# A minibinder against an Undibacterium phosphate-binding protein

A phenylalanine near the end of a target helix is the most distinctive residue of this site, ringed by side chains from several helices of a 65-residue minibinder. The target is the phosphate ABC transporter substrate-binding protein from Undibacterium.

Target sequence: MKALCHLILCLGFWGCCHAAQADLVVIANPQSGIEKLSKDEVINLYMGRNRKLASGMNAMPLDMTAANTEKAKFYALLVNKNLPEINSYWARLMFSGQGSPPMQVESADEVMDIVSSNKAAIGYIERKKLDKRVRMIYDPTQ

Starting binder: SFYSSMFSYFDKDFLQAFRDALENGDFDEYLEERIGLDDPEERERYFKYRDKYIEALREYFEKNQ

This is the structural model for those sequences.
């Protein structure tokens, strides 16, 4: 009887410890001239409302494939939409000639490679994958 | 082509629904209901160019079977 009560308490305690997950940040090339973007500026670039960076370069927002759980997390965080809603949004813009969806890449490593070599590229990655090749320009936790 | 790269954005299940609508003969109605061409200007632009979009979509499916 004492061992059963001890197991129940331990299970309840462990459930509280699963809240932490890696968060996403938005990154740009260190030579882009971008230091920070607001949430709205990130939304406008990723949703195709703004096609240009402040530098005047044509923005290249990088998206991930739906196979990456980061994508669903990013759009839920950014615009409170699920992936079917994002797909419907882009289909509407494409078929009405209003824009093209972001370029897709398959991995965080590919995001890092492109952003580090292209001044117009912006991307999103888990914070733990940041390194000195790129600059964090938007942190949704702040 | 430019249109081909745009269609590759969508996952296979999403594109399969468009393929089914083309084969079942009412792509316009499906597209209006699915993606919400509610704005009259968006609808006008779609209907102006729809044959081009449908041709590009058929070509995409031929190349990506």
């Amino acid at each position: 009887m004492k061992a059963l009560c001890h197991l129940i308490l331990c299970l309840g305690f462990w459930g509280c410890c699963h809240a932490a997950q890696a968060d996403l940040v938005v990154i740009a090339n260190p030579q882009s001239g971008i230091e920070k973007l607001s949430k709205d500026e990130v939304i406008n670039l990723y949703m195709g409302r703004n096609r240009k960076l402040a530098s005047g370069m044509n923005a290249m927002p990088l998206d991930m494939t739906a196979a990456n759980t980061e994508k669903a997390k990013f759009y839920a965080l950014l615009v409170n939409k699920n992936l079917p809603e994002i797909n419907s949004y882009w289909a509407r813009l494409m078929f009405s000639g209003q824009g093209s969806p972001p370029m897709q890449v398959e991995s965080a490593d590919e995001v890092m490679d492109i952003v580090s070599s292209n001044k117009a590229a912006i991307g999103y990655i888990e914070r733990k994958k940041l390194d000195k090749r790129v600059r964090m320009i938007y942190d949704p936790t702040q | 082509s430019f249109y081909s790269s745009m269609f590759s954005y969508f996952d296979k299940d999403f594109l399969q629904a468009f393929r089914d609508a083309l084969e079942n003969g009412d792509f316009d109605e499906y597209l209006e209901e699915r993606i919400g061409l509610d704005d009259p200007e968006e609808r006008e632009r779609y209907f102006k160019y729809r044959d081009k979009y449908i041709e590009a979509l058929r070509e995409y499916f031929e190349k990506n079977q």

That phenylalanine is target F95, and its helix also presents N87, S88, W90, A91, R92, M94 and S96 before giving way to a loop. All structures and binding outcomes here come from a structure prediction model and have not been measured. Each mutant makes one swap in the binder and is compared with the current lead, the best design up to that point, which is initially the starting binder.

## The face and flank of the target helix

The first mutant is F10S. Binder F10 sits in the loop after helix 1 and lies across target N87, W90, A91 and M94. The mutant scores far below the starting binder and cannot be placed reliably on the target. Serine is probably too small and polar to cover this largely nonpolar patch.

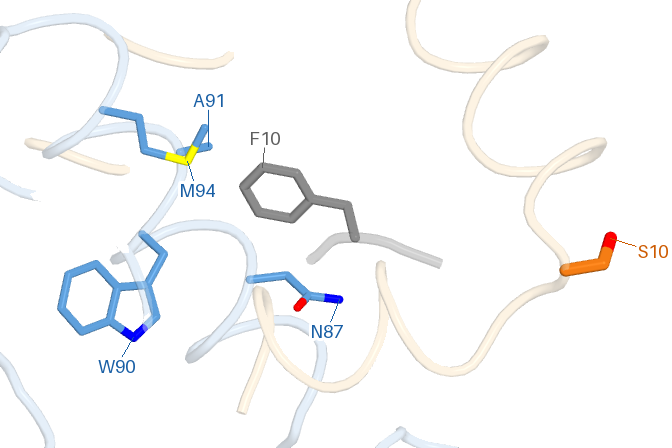
F10S is laid onto the earlier design's pose, with the old side chain in gray, the new one in orange and target N87, W90, A91 and M94 in blue. Only one of the repeated predictions is pictured each time, with dashes for its possible hydrogen bonds; the description keeps to bonds found in a majority of the models.

L37P alters the loop between binder helices 3 and 4, where leucine only grazes target R92. It scores about level with the current lead and is not kept. Proline grazes R92 too, and binder E42 loses its contact with target S96, apparently at little cost.

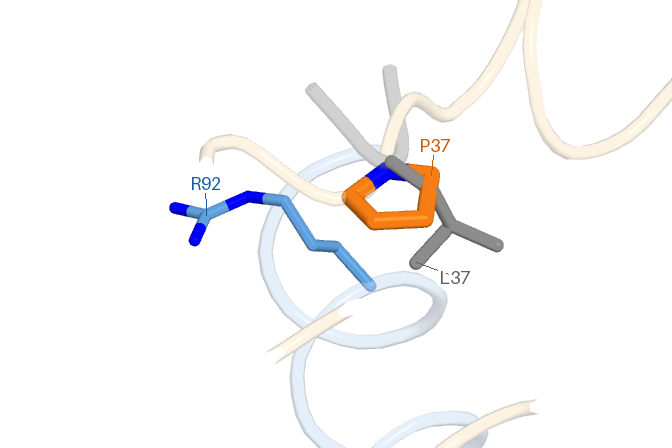
L37P is shown beside target R92.

F18Y adds a hydroxyl to a ring in binder helix 2 that rests against target F95. This mutant scores far below the lead, with no dependable binding mode. A likely reason is that the hydroxyl enters a tight, hydrophobic space with no hydrogen-bond partner.

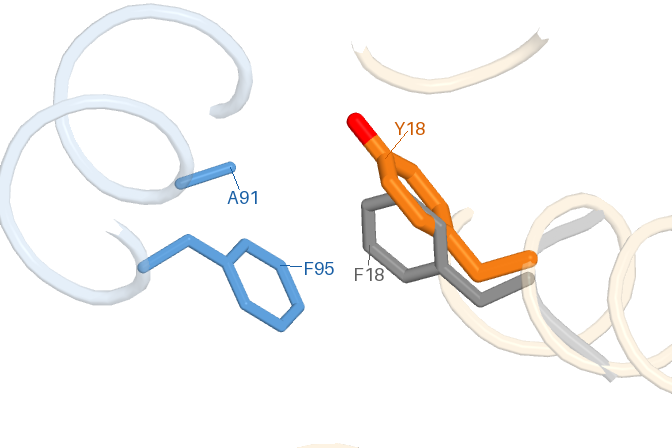
F18Y is shown with target A91 and F95.

F10M puts a flexible hydrophobic chain in place of the binder ring covering target N87, W90, A91 and M94. It scores far below the lead, and its placement is uncertain. Together with F10S, this suggests that the patch needs the broad, flat shape of a ring as well as nonpolar character.

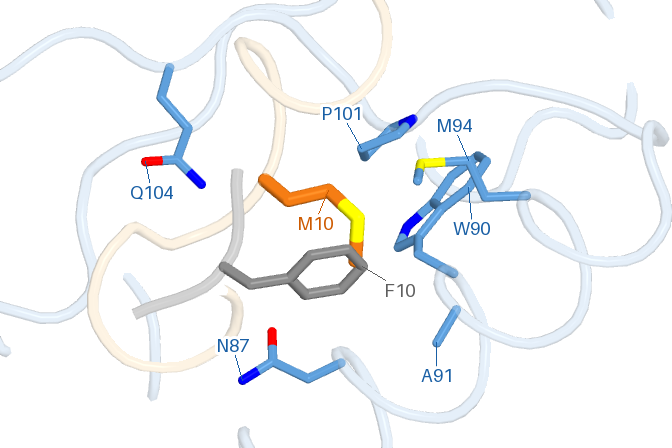
F10M is shown among target N87, W90, A91, M94, P101 and Q104.

## The polar edge at target R92 and Q98

E42S shortens a glutamate in binder helix 4 that forms a salt bridge with target R92, hydrogen-bonds to Q98 and touches S96. The mutant scores below the current lead. Serine keeps a hydrogen bond to Q98 but gives up the packing and the salt bridge, which may explain the drop. Binder R45 also loses its hydrogen bond to the target S96 backbone.

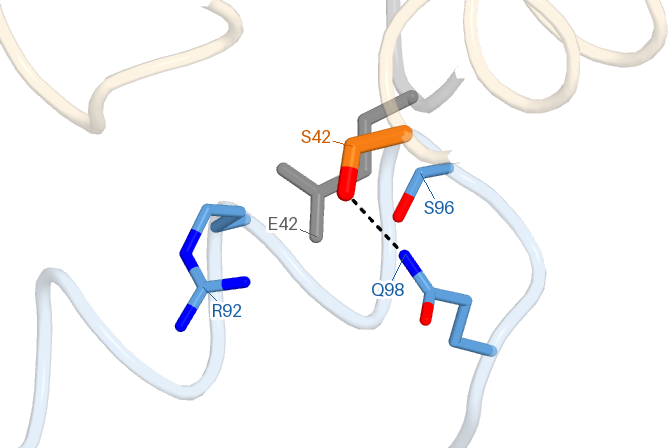
E42S is shown with target R92, S96 and Q98.

E42K reverses the charge of the same glutamate, the partner of target R92 and Q98. It too scores below the lead. Lysine loses the glutamate's interactions and brings a positive charge close to R92, while binder Y53 gains packing with target M94 and loses its hydrogen bond to G97. Both swaps point to a preference for an acid opposite R92, and E42 stays.

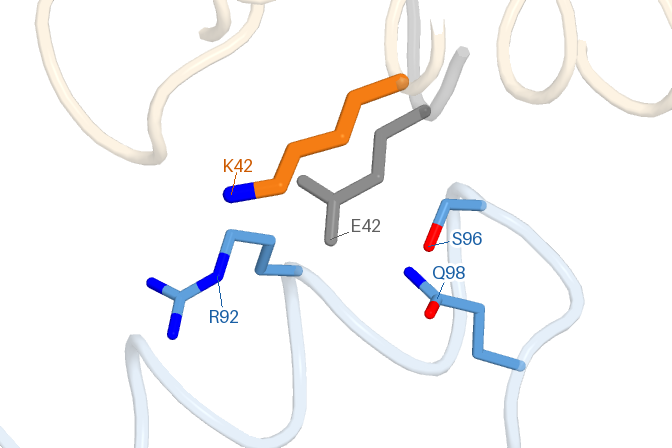
E42K is shown with target R92, S96 and Q98.

## The hydrophobic strip from target A91 to F95

In binder helix 2, F14I replaces a ring that contacts target N87 and A91. The mutant probably scores below the current lead, though the result is not certain, and it is not kept. Isoleucine reaches only N87, so it may be too short to span the patch. Binder M6 also loses contact with target S100, and binder Y9 its hydrogen bond to target K71.

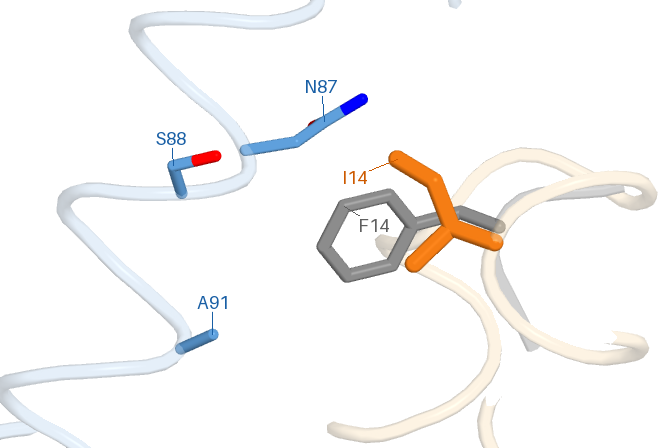
F14I is shown with target N87, S88 and A91.

Y53V changes a tyrosine in binder helix 4 that leans on target F95 and hydrogen-bonds to the backbone of M94 and G97. It scores below the lead. Valine retains the F95 contact without the hydrogen bonds. Binder F7 parts from target F95, and binder E42 loses packing with target S96 and Q98. These wider losses may outweigh a new contact from binder M6 to target P101 and a new backbone hydrogen bond from binder I35 to target R92.

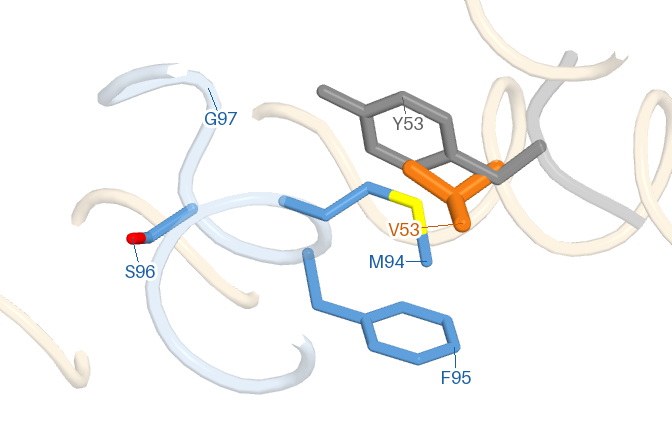
Y53V is shown with target M94, F95, S96 and G97.

F27T places threonine in binder helix 3, where phenylalanine meets target F95. The result scores far below the lead, and no convincing complex emerges. The small polar residue probably leaves a gap beside F95 and may loosen the binder's own core.

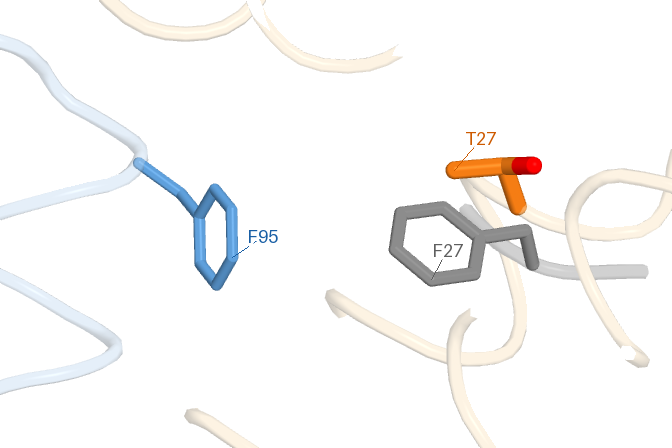
F27T is shown next to target F95.

F7Q exchanges a ring in binder helix 1, lying against target M94 and F95, for an amide. Scoring far below the lead, this mutant has no well-defined position on the target. Glutamine is presumably a poor match for these nonpolar side chains.

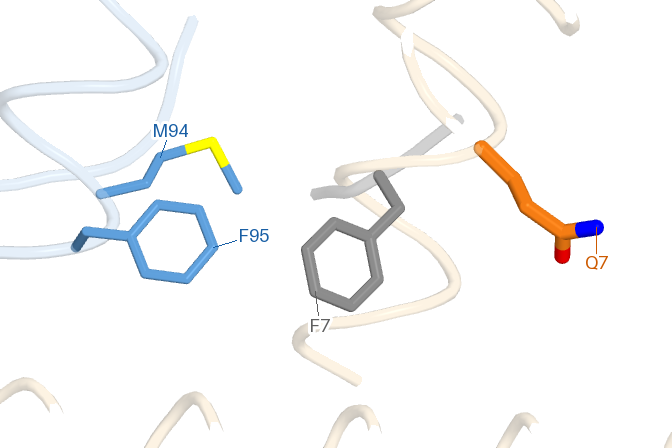
F7Q is shown with target M94 and F95.

Y53D returns to the binder tyrosine that touches target F95 and bonds to the M94 and G97 backbone. It scores above the current lead and replaces it. Like valine, aspartate keeps the F95 contact and loses the hydrogen bonds, and binder F7 again parts from F95. Those bonds therefore seem dispensable. Unlike valine, aspartate leaves the packing of binder E42 intact, which may matter, but the contacts do not explain its advantage over tyrosine.

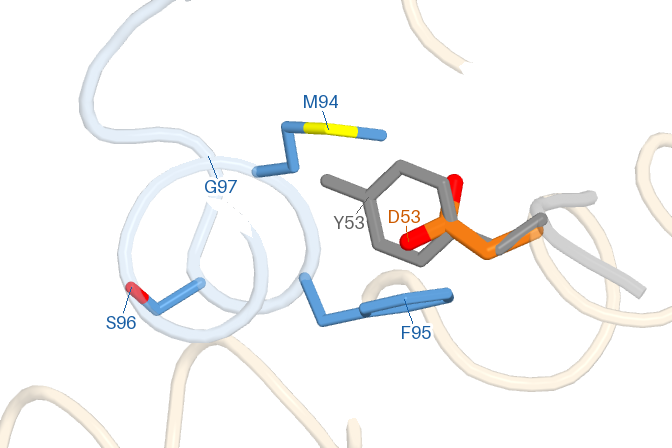
Y53D is shown with target M94, F95, S96 and G97.

## The rim along target S88, R92 and S96

L37P is now made on the lead carrying Y53D, where the binder's loop leucine still only brushes target R92. This time it scores far below the lead and yields no trustworthy placement. So marginal a contact does not account for the result. Proline restricts the backbone, and the binder may tolerate that less well with D53 present. A swap that is neutral in one sequence need not be neutral in a close relative.

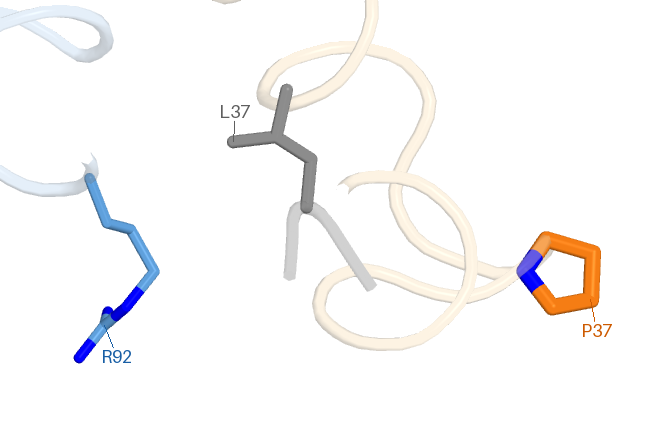
L37P is laid onto the earlier design's pose beside target R92.

I35Q puts a polar side chain in binder helix 3, where isoleucine contacts target S88, A91 and R92. The mutant scores above the current lead, and the swap is carried forward with Y53D. Glutamine lies against S88 and hydrogen-bonds to it, while its backbone bonds to R92. Binder F7 regains target F95, and binder L37 settles against R92. An amide plausibly suits this polar rim better than a hydrocarbon does.

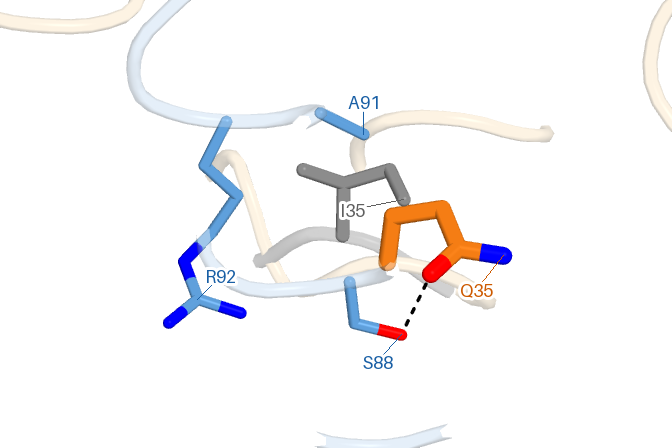
I35Q is shown with target S88, A91 and R92.

R45F introduces a ring into binder helix 4, where arginine touches target S96 and Q98 in the current lead. It scores far below that lead, leaving the binding mode unresolved. A rigid, nonpolar ring is probably ill suited to an edge lined by serine and glutamine.

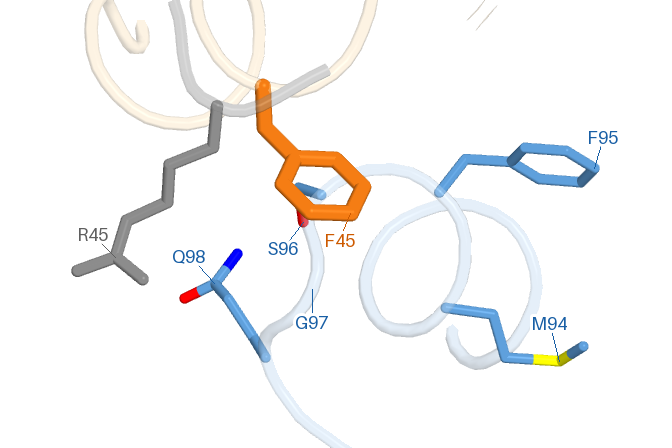
R45F is laid onto the earlier design's pose with target M94, F95, S96, G97 and Q98.

## The surface around target M94 and F95

F2I lies in the binder's N-terminal loop, where phenylalanine makes only glancing contact with target S100. This mutant scores above the current lead and takes its place, keeping I35Q+Y53D. Isoleucine sits against target M94 and F95. The gain likely comes from bringing a nearly unused position into the hydrophobic center of the interface.

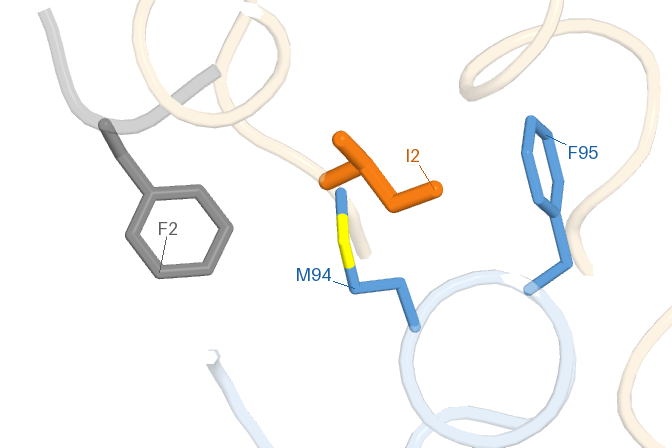
F2I is shown with target M94 and F95, with the old binder laid onto the new pose.

F10M is repeated on this lead, again replacing the binder ring over target N87, W90, A91 and M94. Once more it scores far below the lead and cannot be positioned with confidence. The swaps adopted elsewhere do not appear to relieve the need for a ring here.

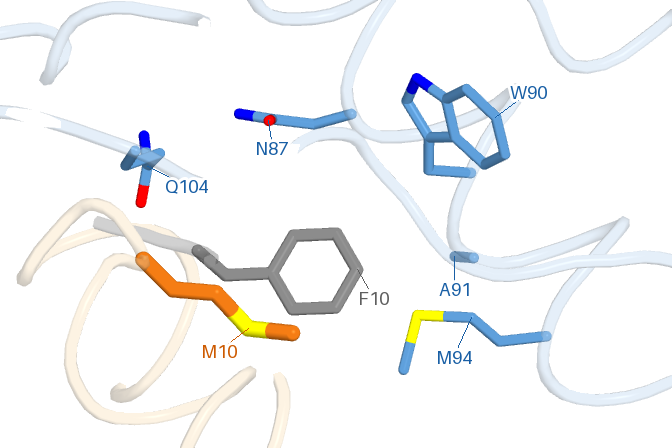
F10M is laid onto the earlier design's pose with target N87, W90, A91, M94 and Q104.

Y46I removes an aromatic side chain in binder helix 4 that borders target F95. The mutant scores far below the lead, and no reliable complex is predicted. The shorter, branched isoleucine probably cannot fill the tyrosine's place around F95, and Y46 is retained.

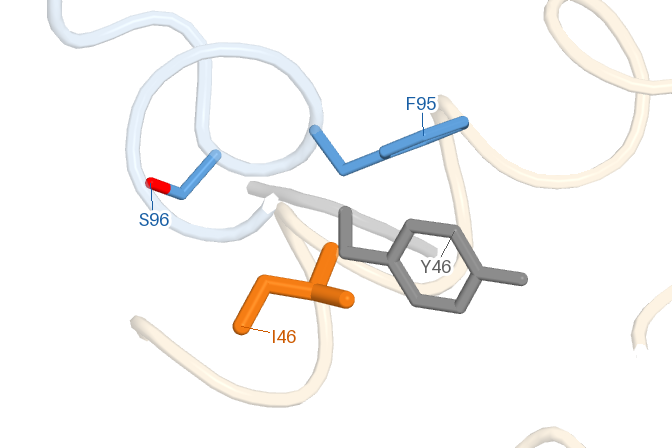
Y46I is laid onto the earlier design's pose with target F95 and S96.

## The interface as a whole

The best design carries F2I+I35Q+Y53D. It scores far above the starting binder, and its interface is predicted with confidence.

Final binder: SIYSSMFSYFDKDFLQAFRDALENGDFDEYLEERQGLDDPEERERYFKYRDKDIEALREYFEKNQ

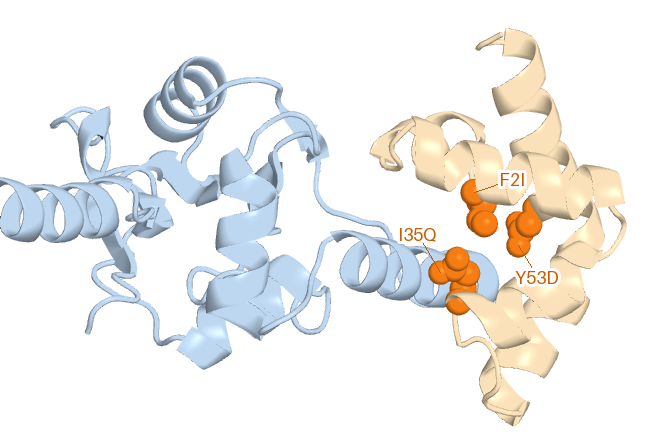
The whole final complex is shown with the target in pale blue, the binder in pale orange and the side chains that differ from the start as orange spheres.

The predictions favor a largely aromatic enclosure around target F95, formed by binder F7, F18, F27 and Y46 together with L31, which is untested. Isoleucine at binder position 2 extends this cover over target M94 and F95. Farther along the target helix, the patch of N87, W90, A91 and M94 favors phenylalanine at binder position 10, and probably at position 14 as well.

At the edges, the predictions favor polar side chains on the binder: glutamate at position 42 for target R92 and Q98, glutamine at 35 for target S88, and arginine over phenylalanine at 45 beside target S96. Aspartate is preferred to tyrosine and valine at binder position 53, for reasons that remain unclear. The final model also keeps hydrogen bonds from binder Y9 to target D63 and K71 and from binder D11 to target N87, though no mutant tests them directly.

On this computed evidence, the changes to avoid in the binder are non-aromatic replacements at positions 7, 10, 27 and 46, an added hydroxyl at 18, loss or reversal of the charge at 42, and proline at 37 once D53 is present.